# Mutations at the interface of an antibody Fv and an SHSP domain-containing protein

## The starting interface

The starting design was an antibody Fv directed at an SHSP domain-containing protein from a Planctomycetota bacterium. All structures and binding effects described here were computed, and none was measured experimentally.

Target sequence: MHPLRRRTVVLVPIDFWERVNQLHREVNRLFDEALRAVRPALIFDTHIELIPPVDICVDEAFVTVVVALPGALPEDVDVALEGDDTLVVRGRIERPVWGRVVQQECRFGPFERHIRLPERVETANLSEAEMSEGLLVVRLRRKRL

Starting design: VH: EVQLVESGGGLVQPGGSLRLSCAASGFTFSDADIHWVRQAPGKGLEWVGLILVKYDYPIYDPKFQDRATISADNSKNTAYLQMNSLRAEDTAVYYCARSDDRGIAYWGQGTLVTVSS VL: DIQMTQSPSSLSASVGDRVTITCRASRDVSKYLNWYQQKPGKAPKVLIYYADKLEEGVPSRFSGSGSGTDYTLTISSLQPEDFATYYCLQTSGPRSTFGQGTKVEIK

The two are predicted to dock like this:
């Protein structure tokens, strides 16, 4: 694992697993809402996994991975390559204490994504990653096969 | 053996158009990056642009953005360069080339386009 | 975007001479710089890639060096077949750019 500099951080998919994780998150949300409607006092710490959304863009030199991580601190996020085709993004978004939660759609807590890249990338010259305005941007140089 | 063969050059009048073809063989065309590079007589190499064939996505030098179109046809293993509004300074040998981890490593023989009245 | 300035524009040298050609990029290209040889009427041929890696089949008298913005092609002992024009190419992104070329003439 190659940790980022303090002002920059991190993100994840496997195509199939991204869809499964999205569905899993949505099912858990609906279940949680149903339980709150019947017996609100029975709703506890629902550990719904945080699955950050990801875009992947390509240009002549780079595969660029963009991750939405609103509220993440750069020091709490790590980025690494598995081989030359998978970007691993892990970390944690801490929820501040603002009082009693009466409606919850924001996701906090630990996350880990394994993002299958659309092509192989160079591993010896790991490109920079940085975080700004709730987005992690990781530039990975293409192997140009 | 990697091969790239340009065709479609010749004499064109000012204000006209060219459409060049780059027939490719010896590699997986659908995963390739195909470049167009030109060279005016007695002048240096000038990068025109490329197509990321896998993504059907062309990228151009801004100098050519408004009048060039680079495309590919996977069924024919062929890339194309269309340029419009030709002028005398567009007279050049036009090369297509494939890049890999060594940069632009495989070149065609070039095809001459002459823009003259 | 990234401009490449190549020097000298031309040079004359004798067989056996050491020849040095430089390229300067307007921004850091992080060793994503290649060197090409072109003989009259022929397509360019890659000599050096990633600043200092010798292409297969290229004689060992050719070498490349540099980092950041400044790069050098060296021919340690010039041979008659090395009469050609030499180009650098940056591939750092977002778009590739050639230097203007250096013509090497044998005295």
């Amino acid at each position: 694992m190659h940790p980022l500099r303090r002002r920059t951080v991190v993100l994840v998919p496997i195509d199939f697993w991204e869809r499964v994780n999205q569905l899993h998150r949505e099912v858990n949300r609906l279940f949680d809402e149903a339980l709150r409607a019947v017996r609100p006092a029975l709703i506890f710490d629902t550990h719904i996994e945080l699955i950050p959304p990801v875009d992947i863009c390509v240009d002549e030199a780079f595969v660029t991975v963009v991750v939405a991580l609103p509220g993440a601190l750069p020091e709490d996020v790590d980025v690494a390559l598995e081989g030359d085709d998978t970007l691993v993004v892990r970390g944690r978004i801490e929820r501040p204490v603002w009082g009693r939660v009466v409606q919850q759609e924001c996701r906090f807590g630990p996350f880990e994504r394994h993002i299958r890249l659309p092509e192989r990338v160079e591993t010896a010259n790991l490109s920079e990653a940085e975080m700004s305005e709730g987005l992690l941007v990781v530039r990975l140089r293409r192997k140009r096969l | 053996e990697v091969q790239l063969v340009e065709s479609g050059g010749g004499l064109v009048q000012p204000g006209g158009s060219l459409r060049l073809s780059c027939a490719a063989s010896g590699f997986t065309f659908s995963d390739a990056d195909i470049h167009w590079v030109r060279q005016a007589p007695g002048k240096g190499l000038e990068w025109v642009g490329l197509i990321l064939v896998k993504y059907d996505y062309p990228i151009y030098d801004p100098k050519f953005q408004d009048r060039a179109t680079i495309s590919a046809d996977n069924s024919k293993n062929t890339a194309y360069l269309q340029m419009n509004s030709l002028r005398a300074e567009d007279t050049a040998v036009y090369y297509c080339a494939r890049s890999d981890d060594r940069g632009i490593a495989y070149w065609g023989q070039g095809t001459l386009v002459t823009v003259s009245s | 975007d990234i401009q490449m300035t190549q020097s000298p524009s031309s040079l004359s040298a004798s067989v056996g001479d050491r020849v040095t050609i430089t390229c300067r990029a307007s921004r850091d290209v992080s060793k994503y710089l290649n060197w090409y040889q072109q003989k009259p009427g022929k397509a360019p041929k890659v000599l050096i890639y990633y600043a200092d890696k010798l292409e297969e089949g290229v004689p060992s008298r050719f070498s490349g060096s540099g980092s950041g913005t400044d790069y050098t092609l060296t021919i340690s002992s010039l041979q008659p077949e090395d009469f050609a024009t030499y180009y650098c190419l940056q591939t750092s992104g977002p778009r590739s750019t050639f230097g203007q070329g250096t013509k090497v003439e044998i005295k």

Binder residues are labelled heavy or light and numbered sequentially along each chain; all other residues belong to the target.

The Fv sat across acidic and basic loops of the target. In CDR-H2, heavy L50, heavy L52 and heavy I59 lay against D59 and E60, while heavy K54 hydrogen-bonded to the P118 backbone. Heavy Y55 rested on V58 and P118 and hydrogen-bonded to E119. Heavy D33 formed a salt bridge with R142, and heavy D101 paired backbone to backbone with R144.

Light Y32 lay along R141 and hydrogen-bonded to it and to E122. In CDR-L3, the backbones of light T91 and light S92 also bonded to R141, and light S96 bonded to E60.

## CDR-H2 and the contacts with R141 and R142

The first variant, heavy D33W with heavy L52Y, gave a large predicted loss relative to the start. No reliable binding position emerged. Tryptophan could not keep the aspartate's salt bridge with R142, and tyrosine may have been too bulky where leucine had met D59.

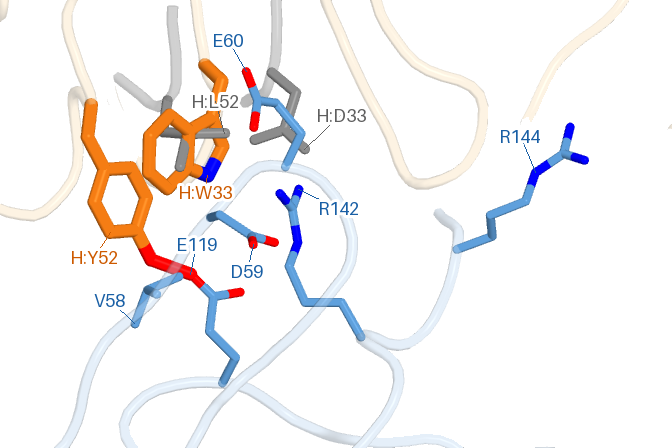
Heavy D33W and heavy L52Y near target D59, E60 and R142, with old side chains in gray, new ones in orange and target residues in blue. Only one of the repeated predictions is pictured each time, with dashes for its possible hydrogen bonds; the description keeps to bonds found in a majority of the models.

Pairing heavy L52Y with light Y32R was also strongly disfavored by the calculation, and the complex was again uncertain. Replacing the ring that lay along R141 with another arginine plausibly introduced repulsion, although the shared heavy L52Y could have contributed to both losses.

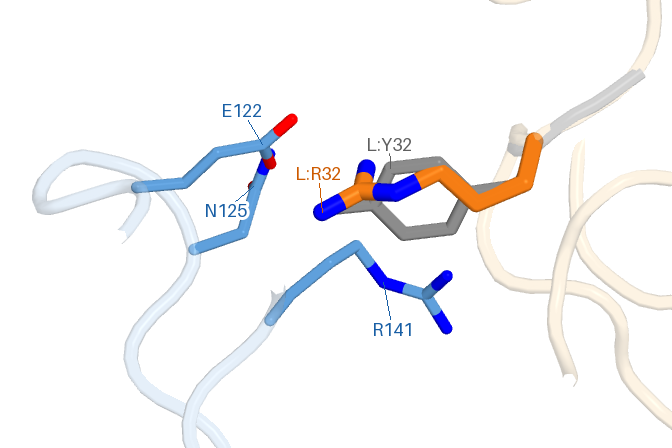
Light Y32R near target E122, N125 and R141, with the variant overlaid on the earlier pose.

With heavy L52I, heavy Y57N and light T91A, predicted affinity was much lower. The original residues had offered packing against D59, a glancing contact with V58 and a backbone bond to R141, respectively. With no dependable model of the complex, the cause remained unclear.

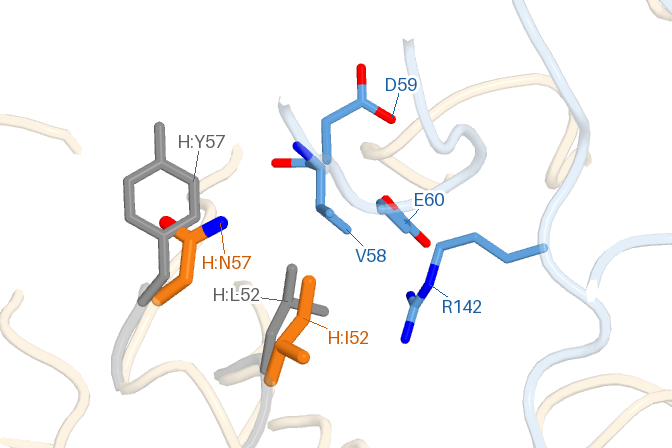
Heavy L52I and heavy Y57N near target V58, D59 and E60, overlaid on the earlier pose.

## The light chain facing R141, R144 and E60

Light S30E together with light S96D produced a predicted gain and became the best design so far. The serine at light position 30 had made no lasting contact, whereas glutamate formed a salt bridge with R141. Light S92 gained a hydrogen bond to that arginine as light Y32 lost one. Light D96 gave up the serine's bonds to E60 and put two negative charges close together, so the new salt bridge seemed the likelier source of the gain.

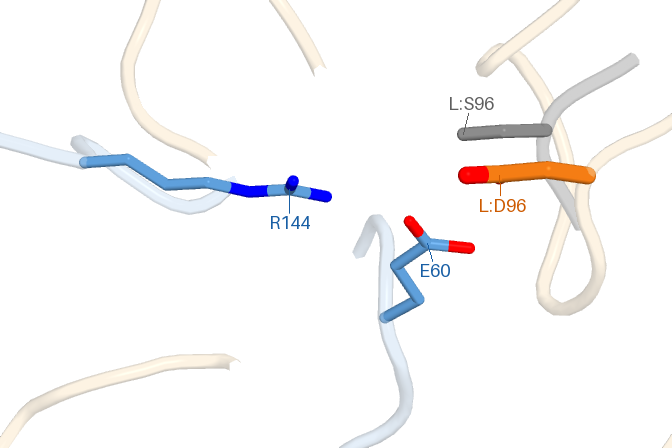
Light S96D beside target E60 and R144.

Adding heavy I59V and light S92R lowered predicted affinity. The shorter valine no longer reached D59. The arginine kept the backbone bond to R141 but lost the serine's additional bond and brought positive charge near R139. The light E30 salt bridge and the contact of light P94 with D59 also disappeared, which a regained backbone bond from light T91 to R141 apparently did not offset.

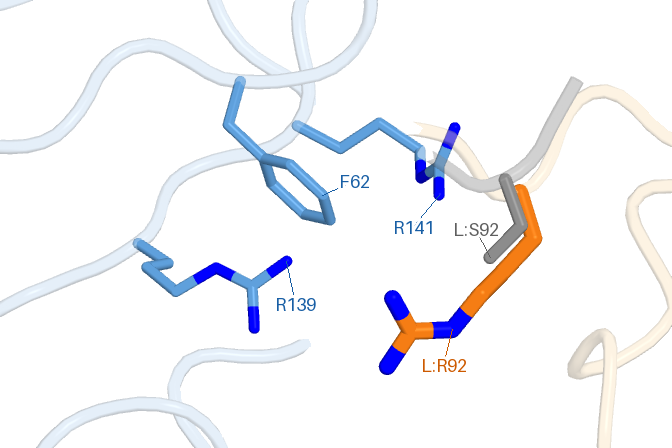
Light S92R among target F62, R139 and R141.

The calculation also disfavored the combination of light E30N, light S92Y and light P94S. Neutral asparagine lost the salt bridge with R141, and tyrosine kept only the backbone bond to it, while serine still lay against D59 as proline had. Light T91 regained its R141 bond, but heavy Y55 lost packing against E119. Weaker side-chain engagement of R141 was a plausible cause.

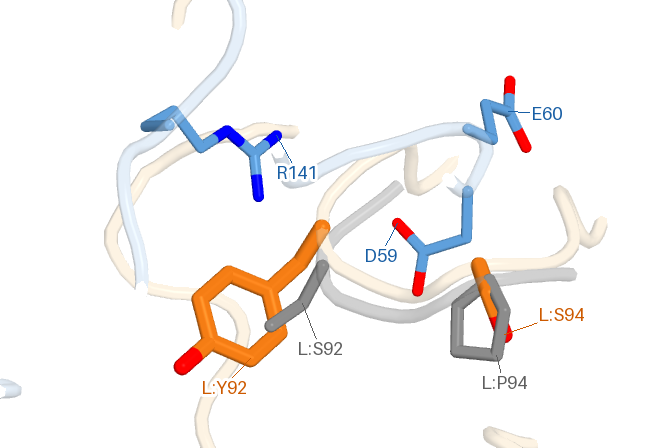
Light S92Y and light P94S with target D59, E60 and R141.

Heavy I59V, heavy R98N and light R95Y were together predicted to be severely damaging, leaving no trustworthy arrangement of the complex. The mutations shortened the side chain against D59, replaced an arginine bonded to the L145 backbone and removed a positive charge at the edge of E60. Any of these could have mattered.

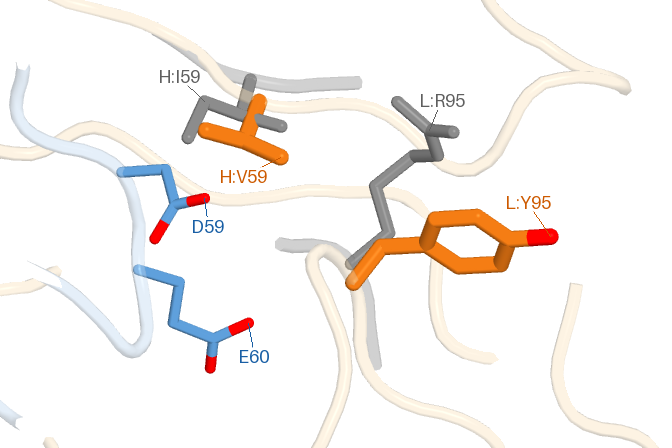
Heavy I59V and light R95Y near target D59 and E60.

A variant with light T91D, light G93I and light P94N had higher predicted affinity and was carried forward. Threonine had only grazed A61 and R141, but aspartate formed a salt bridge with R144. Asparagine kept the contact with D59 and added a hydrogen bond to the E60 backbone, which proline's side chain cannot make. Isoleucine remained peripheral, brushing E60, A61 and F62. Light Y32 recovered its bond to R141 and the light R95 backbone bonded to E60, while light S92 lost one bond to R141. The added polar pairings probably accounted for the gain.

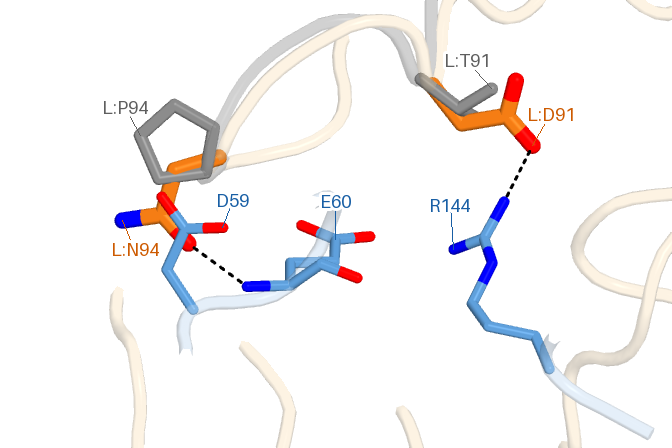
Light P94N and light T91D with target D59, E60 and R144.

## The V58 edge and the loop around R141

Introducing heavy Y55L, heavy R98K and light E30D caused a large predicted loss, and the Fv could not be placed reliably. Leucine lacked the ring that had covered V58 and P118 and the hydroxyl for bonding to E119. The other two mutations preserved charge, but their altered reach and shape may not have suited the L145 backbone and R141.

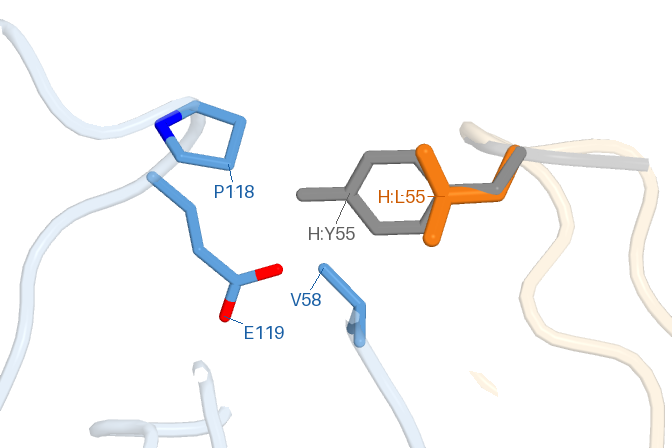
Heavy Y55L near target V58, P118 and E119, overlaid on the earlier pose.

Heavy Y57L, light D52N and light S92G were jointly predicted to be advantageous, giving a new best design so far. Little changed at the mutated sites: leucine skimmed V58 as tyrosine had, light position 52 stayed out of regular contact, and glycine kept the backbone bond to R141. Heavy L52, however, now fitted against E60 and R142. This suggested a subtle improvement in seating that could not be assigned to one mutation.

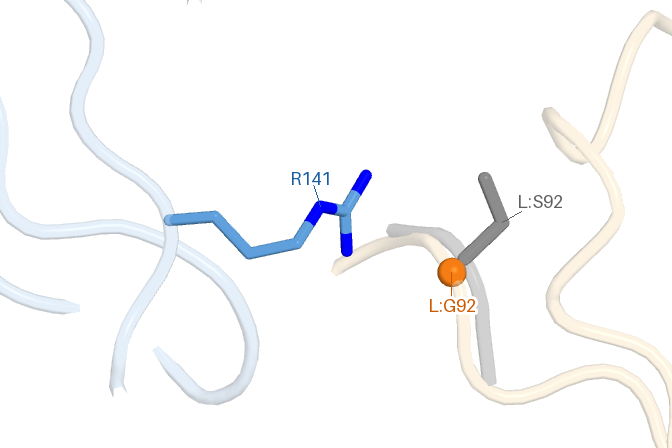
Light S92G beside target R141.

Predicted affinity fell sharply with heavy D100E, heavy G103A and light E30K, and no credible complex was obtained. Lysine replaced the salt-bridge partner of R141 with a positive charge, a likely source of repulsion. Heavy D100 had only skirted R144 and L145 and heavy G103 had made no consistent contact, although changing them could have disturbed CDR-H3.

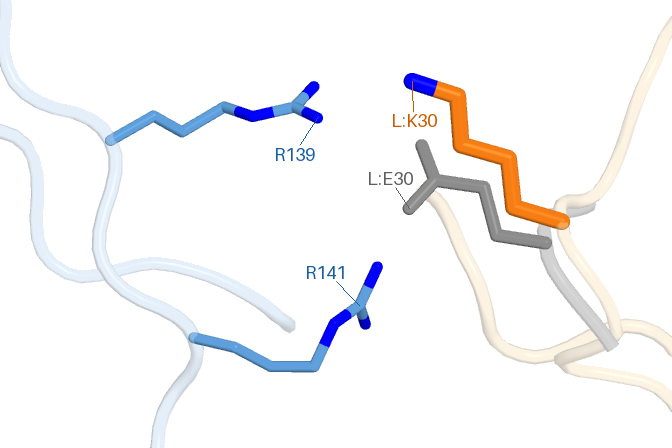
Light E30K near target R139 and R141, overlaid on the earlier pose.

Light E30N, light G92S and light I93M yielded a predicted loss. Methionine settled against F62, where isoleucine had only brushed E60 and A61, and serine kept the backbone bond to R141. Asparagine again removed the R141 salt bridge, apparently a greater cost than the new packing could repay.

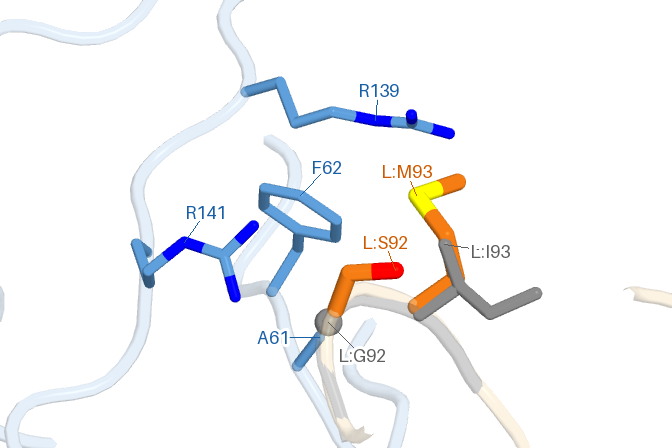
Light G92S and light I93M with target A61, F62, R139 and R141.

## CDR-H2 and CDR-L3 around E60

Heavy L57F with light D91R was heavily disfavored by the calculation. The Fv shifted on the target, with phenylalanine meeting T8 and V10. Arginine exchanged the R144 salt bridge for one with E60, bonded to the R144 and L145 backbones and lay against L145. Light I93 also gained backbone bonds to E60 and A61. However, heavy L52 lost its contacts with E60 and R142, and heavy R98 lost its bond to L145. The new contacts seemingly did not compensate for those displaced.

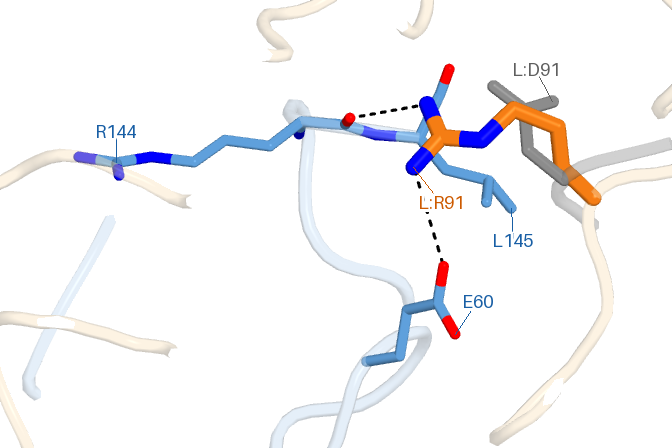
Light D91R with target E60, R144 and L145, with the old binder overlaid on the new pose.

Combining heavy L52M, heavy K54W and light R95E gave far lower predicted affinity and no well-defined complex. The mutations altered the leucine against E60 and R142, removed the lysine bonded to the P118 backbone and reversed the charge of a residue whose backbone had bonded to E60. Repulsion from E60 and the bulk of tryptophan were possible causes.

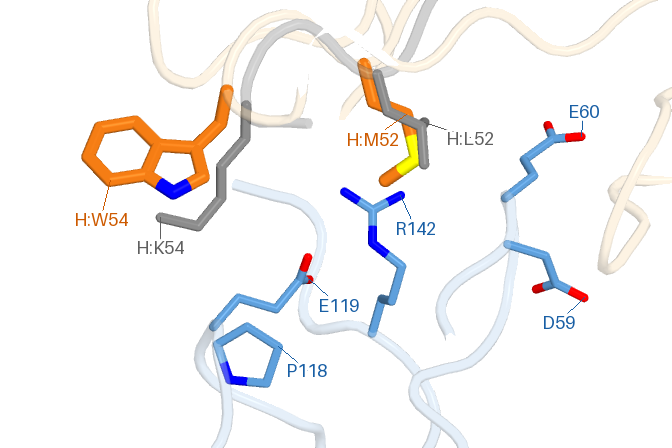
Heavy L52M and heavy K54W near target E60, P118, E119 and R142, overlaid on the earlier pose.

The variant containing heavy Y55F, heavy I59F and light D96N showed a large predicted loss. Both phenylalanines kept their predecessors' packing partners, but heavy F55 had no hydroxyl to bond to E119. Asparagine removed the negative charge near E60 without forming a stable contact. Heavy L52 lost E60, and light N94 lost both its D59 contact and its bond to the E60 backbone. These losses appeared to outweigh any relief of repulsion.

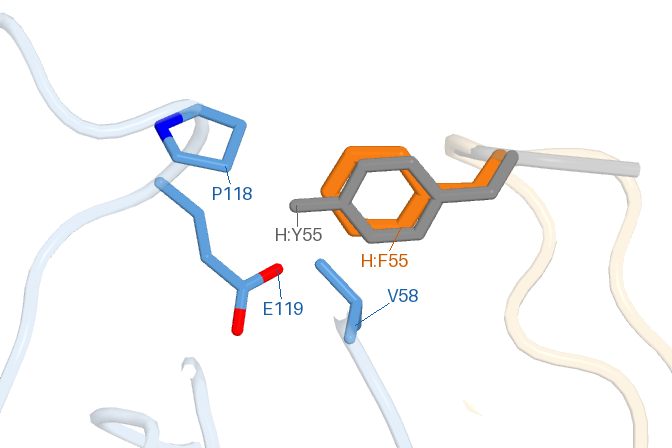
Heavy Y55F with target V58, P118 and E119.

## The resulting interface

The best design overall carried heavy Y57L and the light-chain mutations S30E, D52N, T91D, S92G, G93I, P94N and S96D. Its predicted affinity was much higher than that of the start, and its interface was modelled with confidence.

Final design: VH: EVQLVESGGGLVQPGGSLRLSCAASGFTFSDADIHWVRQAPGKGLEWVGLILVKYDLPIYDPKFQDRATISADNSKNTAYLQMNSLRAEDTAVYYCARSDDRGIAYWGQGTLVTVSS VL: DIQMTQSPSSLSASVGDRVTITCRASRDVEKYLNWYQQKPGKAPKVLIYYANKLEEGVPSRFSGSGSGTDYTLTISSLQPEDFATYYCLQDGINRDTFGQGTKVEIK

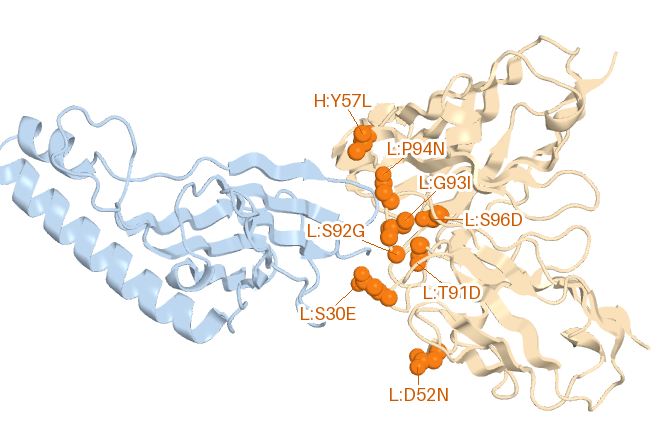
The whole final complex, with the target in pale blue, the binder in pale orange and side chains that differ from the start as orange spheres.

The predictions favored an acidic partner for each of three target arginines: light E30 for R141, heavy D33 for R142 and light D91 for R144. Around R141, they also favored the ring of light Y32 and a small residue at light position 92, where a backbone bond sufficed.

At D59 and E60, the favored arrangement combined aliphatic packing from heavy L50, heavy L52 and heavy I59 with hydrogen bonds from light N94 and the light R95 backbone. Heavy Y55 supplied both a ring for V58 and P118 and a hydroxyl for E119, while heavy K54, heavy D101 and heavy R98 held the target backbone at P118, R144 and L145. Light D96 was tolerated near E60 but was never shown to help.

Because mutations were always made in groups, preferences at single positions remained inferences. The predictions argued against removing the salt bridges, placing positive charge beside R141 or R144, dropping the heavy Y55 hydroxyl, or reshaping the side chains at heavy positions 52 and 59.